# Refining a nanobody against YerC/YecD

The target is YerC/YecD, a TrpR-like protein from Bacillota; the sequence used here may be one domain of it. The site centers on a short loop, Gly55 to Ser57, flanked by helical residues Leu52 to Cys54 and Tyr58 to Glu60. It extends to a second stretch running from Ser76 to Lys95.

The binder is a 113-residue nanobody, and each round makes substitutions in the best design so far. All structures and binding effects here come from computation, not experiment. Residues are numbered sequentially along each chain, not by an antibody scheme.

Target sequence: MKKELHHSGSEAFYETVLKLKDADECRHFFEDICSAHELRTIEQRFQLLYLLTCGNSYSEIEAETGASSATISRASRQLNNSHCGIAGIIARSAK

Starting nanobody: DVQLQASGGGSVQAGGSLRLSCVASQNIALFLATGWYRQVPGSQRERVALIFKDVPIYAGSVEGRFTISRDNAKNSIYLQMNNLKPEDSAVYYCRATDETVYWGQGTQVTVSS

## Round 1

The substitutions are Leu32→Lys in CDR1, Phe52→Ala in CDR2, and Thr97→Lys and Thr100→Leu in CDR3. Leu32 rests on target Tyr58, and Phe52 on target Leu52, Thr53 and Leu79. Thr97 meets target Ser57, which Thr100 only grazes.

The set is expected to reduce affinity. No reliable binding pose emerges, so the cause cannot be traced.

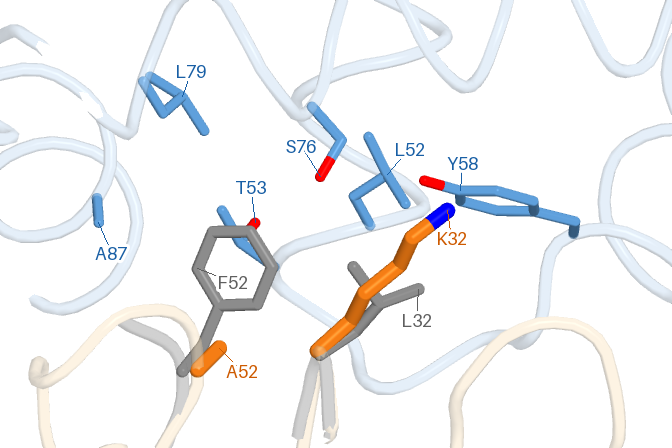
Phe52→Ala and Leu32→Lys, overlaid on the earlier pose near target Leu52, Tyr58 and Leu79, with old side chains gray, new ones orange and target residues blue. These views use one predicted model apiece and draw its polar contacts as dashes; the text goes by what most predictions agree on, which may be fewer bonds.

## Round 2

Next come Lys53→Leu, Arg95→Thr, Thr97→Asn and Val101→Ser. Lys53 hydrogen-bonds to target Asn80, while Arg95 bonds to the target's Gly55 backbone and forms a salt bridge with its Glu60. Thr97 and Val101 touch target Ser57 and Glu60, respectively.

Predicted affinity falls, and the placement is uncertain. Removing the polar links of Lys53 and Arg95 is a plausible cause, though neither is tested alone.

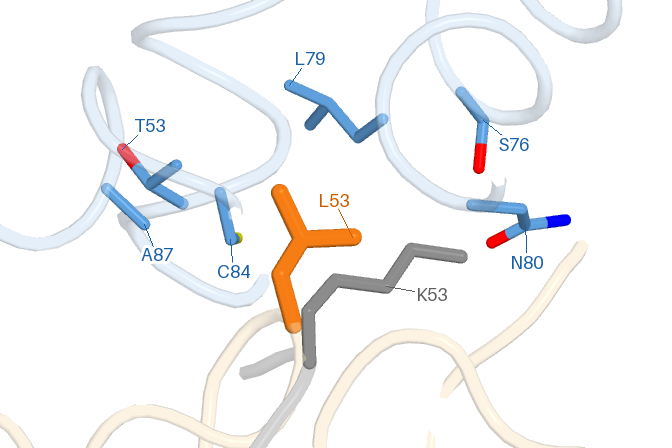
Lys53→Leu, overlaid on the earlier pose near target Leu79, Asn80 and Cys84.

## Round 3

This round combines Lys53→Trp, Val55→Ile, Glu99→Leu and Val101→Ala. Lys53 lies along target Leu79 and Cys84, Val55 against target Ala87, and Val101 against target Glu60. Glu99 contacts target Tyr58 and bonds to target Ser59.

These substitutions are expected to weaken binding. Without a dependable pose, none can be singled out.

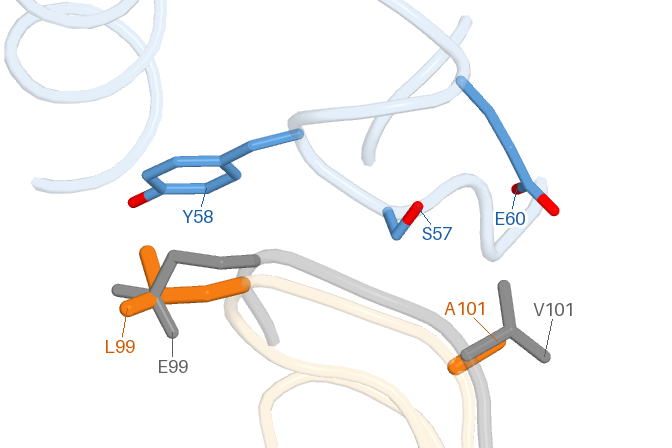
Glu99→Leu and Val101→Ala, with target Ser57, Tyr58 and Glu60.

## Round 4

Arg95→Phe and Glu99→Ser replace the partner of target Glu60 and a neighbor of target Tyr58.

Affinity is expected to drop, and the binding arrangement is unresolved. Phenylalanine offers neither arginine's charge nor its side-chain hydrogen bonds, which may contribute.

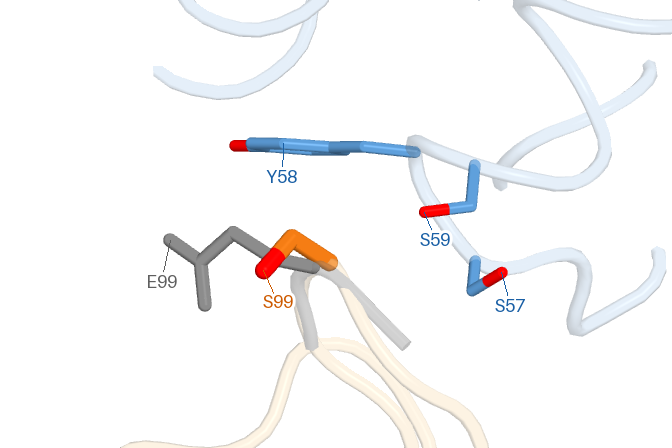
Glu99→Ser, overlaid on the earlier pose near target Ser57, Tyr58 and Ser59.

## Round 5

Leu32→His alters the residue resting on target Tyr58, and Thr100→Asp alters one that skims target Ser57 and Ser59.

Expected affinity is about the same, so the starting design stays. His32 keeps the Tyr58 contact and Asp100 hydrogen-bonds to target Ser59. An exposed bond may gain little over bonding to water.

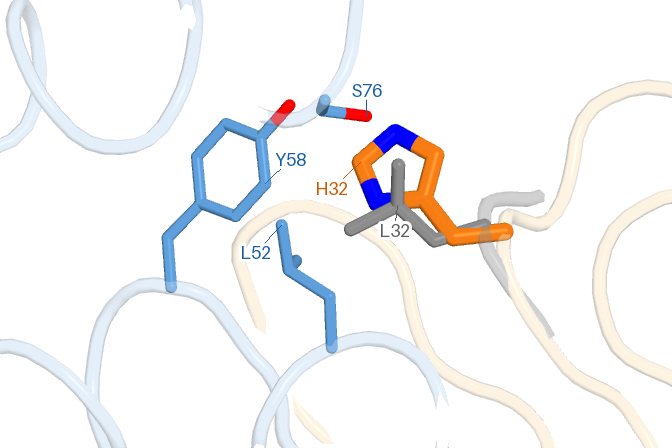
Leu32→His, with target Leu52, Tyr58 and Ser76.

## Round 6

Leu32→Arg is made alone, again replacing the leucine beside target Tyr58.

It is expected to enhance affinity and is carried forward. Arg32 packs against target Leu52 and hydrogen-bonds to the backbones of target Leu52 and Asn56. Its long side chain and guanidinium group probably suit the backbone carbonyls at this helix end. Elsewhere, framework Arg47 gains a bond to the target's Ala94 backbone, and Glu99 takes over Asp98's backbone bond with target Tyr58 while releasing target Ser59.

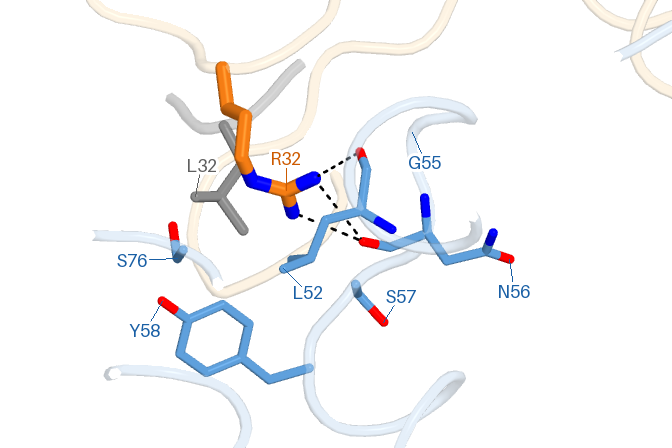
Leu32→Arg, with target Leu52, Asn56 and Tyr58.

## Round 7

Ile57→Leu is paired with Thr97→Val. Ile57 touches target Thr53, Ala91 and Ala94; Thr97 now bonds to the target's Gly55 backbone and lies against its Ser57.

The pair is expected to enhance affinity, giving a new best design so far. Leu57 sits against target Cys54 and Ala91, while Val97 touches target Gly55 and Ser57 without the hydrogen bond. Better nonpolar fit could explain the gain, but the credit cannot be divided.

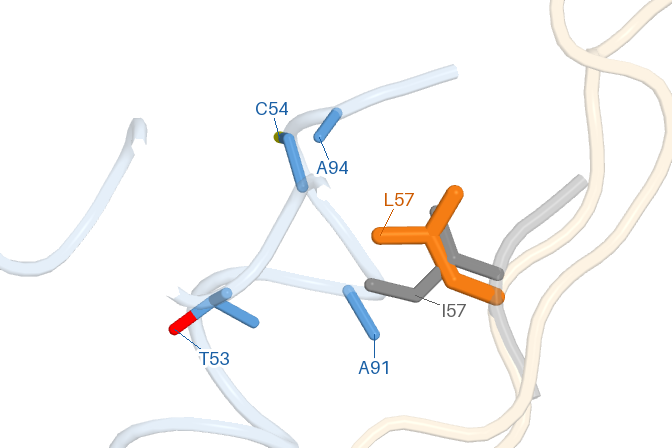
Ile57→Leu, with target Thr53, Cys54, Ala91 and Ala94.

## Round 8

Arg95→Pro and Glu99→Asp change the residue linking target Gly55 and Glu60, and the one paired with target Tyr58.

A large reduction in affinity is predicted. Asp99 preserves the Tyr58 contacts, but Pro95 has no stable contact with the target. Losing arginine's links is the likelier cause, and proline may also strain the base of CDR3.

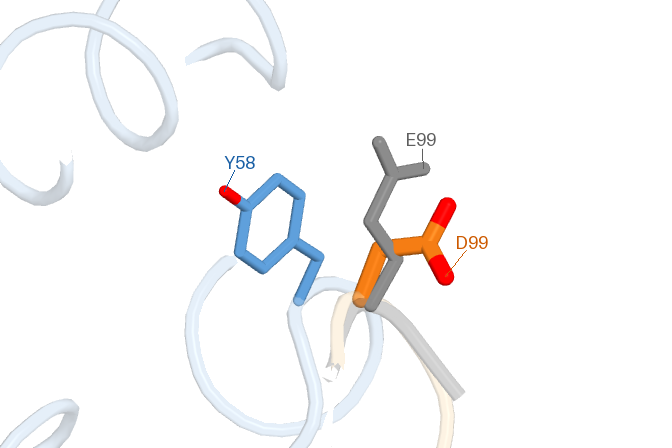
Glu99→Asp, with target Tyr58.

## Round 9

The substitutions are Leu30→Ser, Phe52→Ser, Val97→Thr and Val101→Gly. Phe52 covers target Leu52, Thr53, Leu79 and Ala87, and Val97 touches target Gly55 and Ser57. Leu30 has no lasting target contact, and Val101 only brushes target Ser57.

Together they are expected to enhance affinity, and all are kept. Ser52 hydrogen-bonds to the target's Thr53 backbone, Thr97 restores its bond to target Gly55, and Val55 now reaches target Gly88. Ser30 and Gly101 remain peripheral. The added backbone bonds may outweigh the lost aromatic packing, though no substitution is isolated.

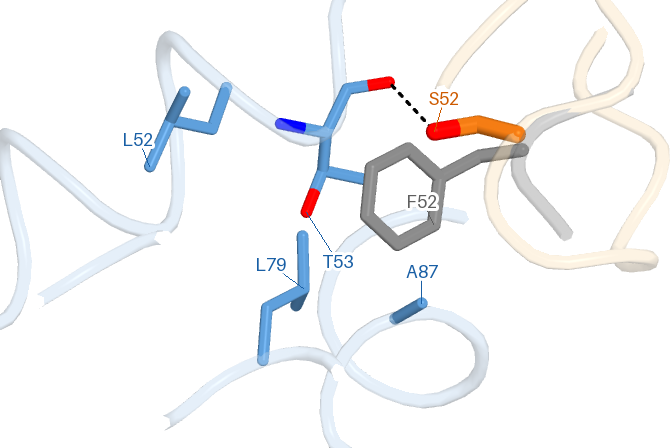
Phe52→Ser, with target Leu52, Thr53, Leu79 and Ala87.

## Round 10

Arg95→Lys and Thr97→Gln replace residues that both bond to the target's Gly55 backbone; Arg95 also pairs with target Glu60.

This is expected to reduce affinity sharply. Lys95 keeps the Gly55 bond but loses the salt bridge, and Gln97 lies along the target loop without hydrogen-bonding. Positive charge alone appears insufficient: arginine's broad tip may be needed to reach both partners, although Gln97 could share the blame.

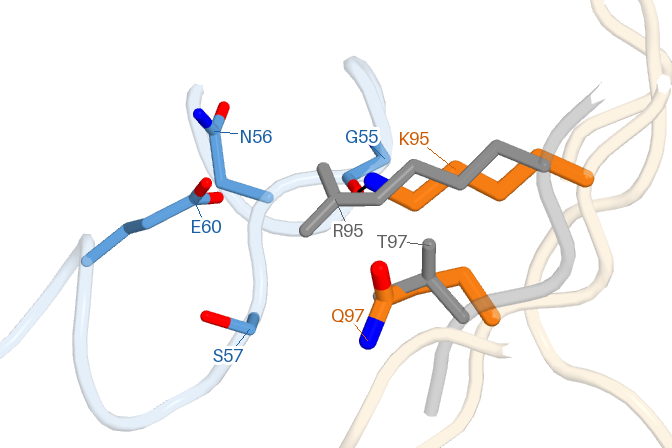
Thr97→Gln and Arg95→Lys, with target Gly55, Asn56, Ser57 and Glu60.

## Round 11

Val55→Ile enlarges the side chain touching target Gly88.

Predicted affinity is essentially unchanged, and valine stays. Ile55 also reaches target Ala87, suggesting that this spot has room for an extra carbon but does not reward it.

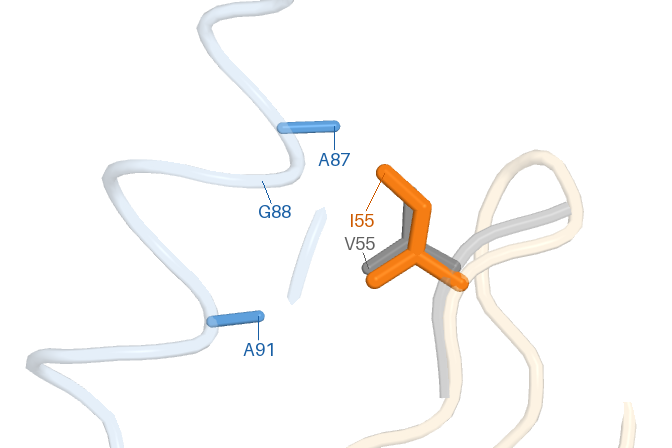
Val55→Ile, with target Ala87, Gly88 and Ala91.

## Round 12

This round makes Arg32→Gln, Ser52→Pro, Lys53→Leu and Tyr58→Phe in the nanobody. Arg32 bonds to target Leu52 and Asn56, Ser52 to target Thr53, and Lys53 to target Asn80. The nanobody's Tyr58 lightly touches target Ala94 and Lys95.

Much weaker binding is expected. Gln32 bonds to target Ser76 instead, Pro52 and Leu53 keep only packing contacts, and Phe58 stays marginal. Arg95 and Thr97 also lose their bonds to target Gly55. The combined loss of hydrogen bonds probably outweighs new backbone pairing by Asp98 and Glu99.

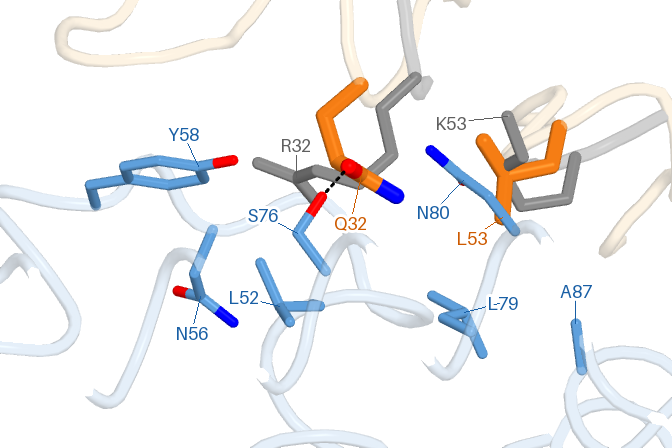
Arg32→Gln and Lys53→Leu, with target Leu52, Asn56, Ser76, Leu79 and Asn80.

## Round 13

Leu57→Met changes the residue against target Ala91.

No clear change in affinity is expected, so leucine remains. Met57 adds contact with target Thr53, and the position seems to accept more than one nonpolar shape.

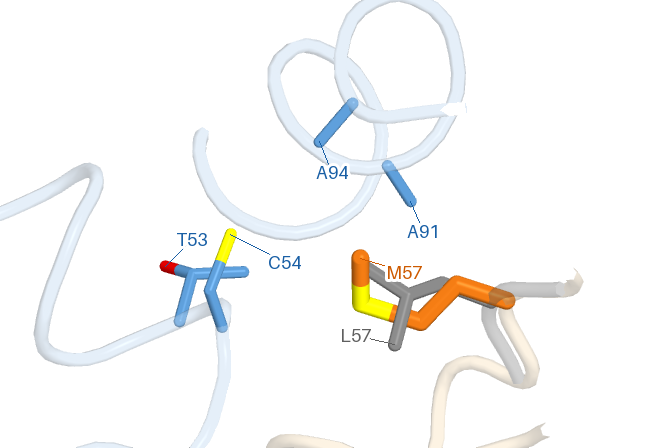
Leu57→Met, with target Thr53, Cys54, Ala91 and Ala94.

## Round 14

Ser52→Asp is combined with Asp98→Tyr. Ser52 bonds to the target's Thr53 backbone, while Asp98 makes only glancing contact around the target loop.

Expected affinity falls steeply. Tyr98 packs against target Tyr58 and pairs with its backbone, but Asp52 loses the Thr53 bond, and Lys53 lets go of target Leu79 and its bond to Asn80. A carboxylate cannot donate a hydrogen bond as serine does and probably suits these leucine-rich surroundings poorly, though Tyr98 may contribute too.

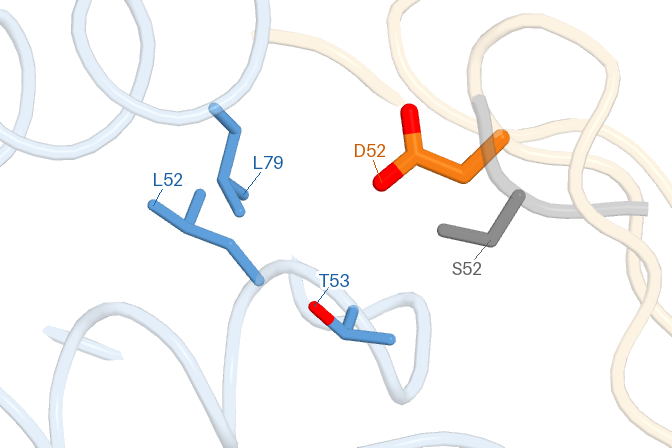
Ser52→Asp, with target Leu52, Thr53 and Leu79.

## Round 15

Arg32→Tyr and Glu99→Lys replace the residue bonded to target Leu52 and Asn56, and the one lying against target Tyr58.

The pair is expected to reduce affinity greatly. Tyr32 touches target Leu52 and Tyr58 and keeps the Asn56 bond, but loses the Leu52 bond. Lys99 retains the Tyr58 contacts, so suspicion falls on position 32.

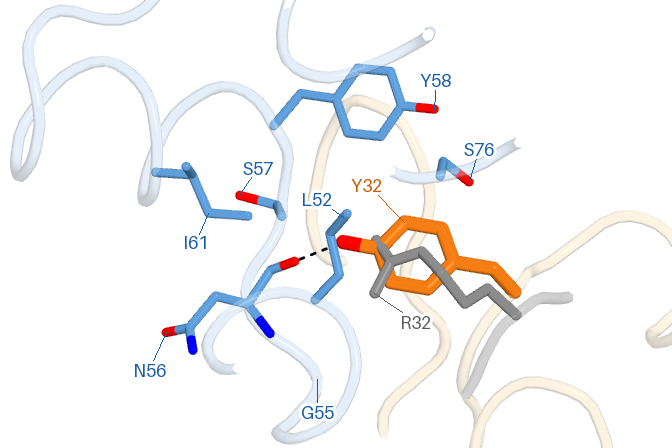
Arg32→Tyr, with target Leu52, Asn56 and Tyr58.

## Round 16

Arg95→Phe and Gly101→Pro change the link to target Gly55 and Glu60, and a residue that skims target Ser57.

The prediction is a large loss of affinity, with no trustworthy pose. This fits the other variants lacking Arg95, although proline could also distort CDR3.

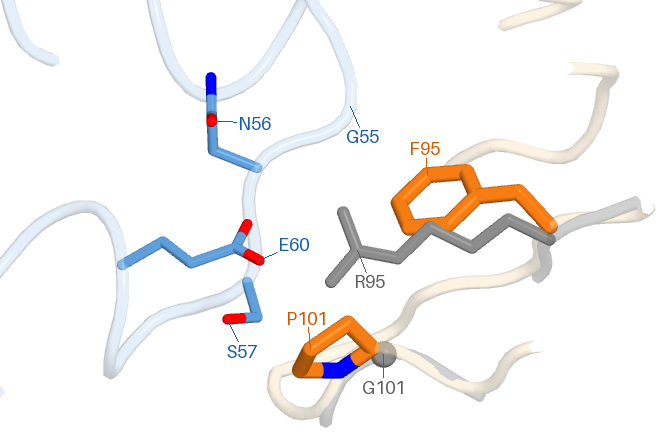
Arg95→Phe and Gly101→Pro, overlaid on the earlier pose near target Gly55, Ser57 and Glu60.

## Round 17

Arg32→Tyr is made alone, replacing the arginine bonded to the backbones of target Leu52 and Asn56.

Affinity is expected to fall sharply. Tyr32 makes the same contacts as in round 15, so this substitution is enough for a large loss without Lys99. Aromatic packing apparently cannot replace arginine's charge and its bond to Leu52.

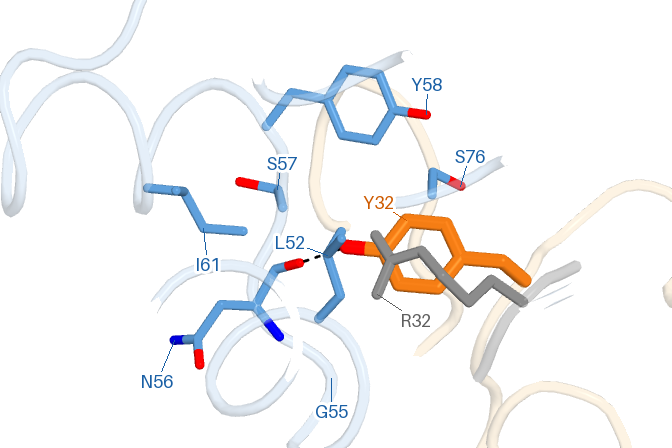
Arg32→Tyr alone, with target Leu52, Asn56 and Tyr58.

## The resulting design

The overall best comes from round 9. It carries Leu30→Ser, Leu32→Arg, Phe52→Ser, Ile57→Leu and Val101→Gly, with position 97 back at threonine. Its predicted affinity is far higher than the starting design's, and the modelled interface is moderately confident.

Final nanobody: DVQLQASGGGSVQAGGSLRLSCVASQNIASFRATGWYRQVPGSQRERVALISKDVPLYAGSVEGRFTISRDNAKNSIYLQMNNLKPEDSAVYYCRATDETGYWGQGTQVTVSS

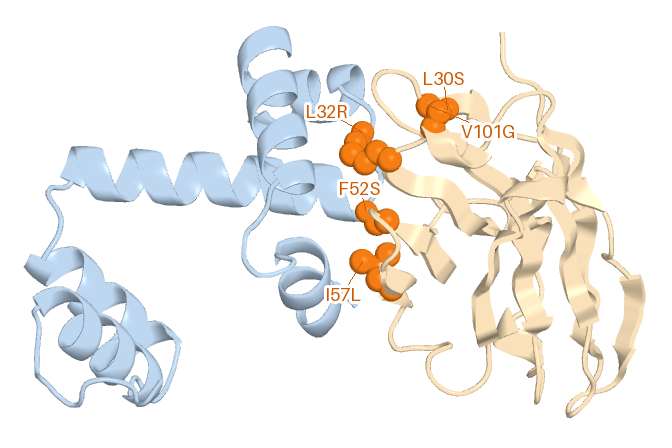
The final complex, with the target pale blue, the nanobody pale orange and side chains that differ from the start as orange spheres.

## What this target wants

The predictions favor hydrogen-bond donors aimed at the target's backbone from Leu52 to Asn56. Arginine at nanobody position 32 has the most direct support, from single substitutions. Arginine is also favored at 95, where it joins target Gly55 and Glu60; every variant replacing it fares worse, though always alongside other substitutions. Small hydroxyl side chains at 52 and 97 add bonds to target Thr53 and Gly55, and lysine at 53 reaches target Asn80.

Around this core, medium-sized nonpolar residues at 55 and 57 suit target Gly88 and Ala91, with no predicted benefit from isoleucine at 55 or methionine at 57. Position 99 pairs with target Tyr58 through its backbone, a contact that survives different side chains. Arg47, Leu50 and Glu63 complete the interface, the last forming a salt bridge with target Lys95, but none is varied.

The predictions argue against tyrosine at 32, against replacing Arg95 even with lysine, and, less directly, against aspartate or proline at 52 and against giving up Lys53.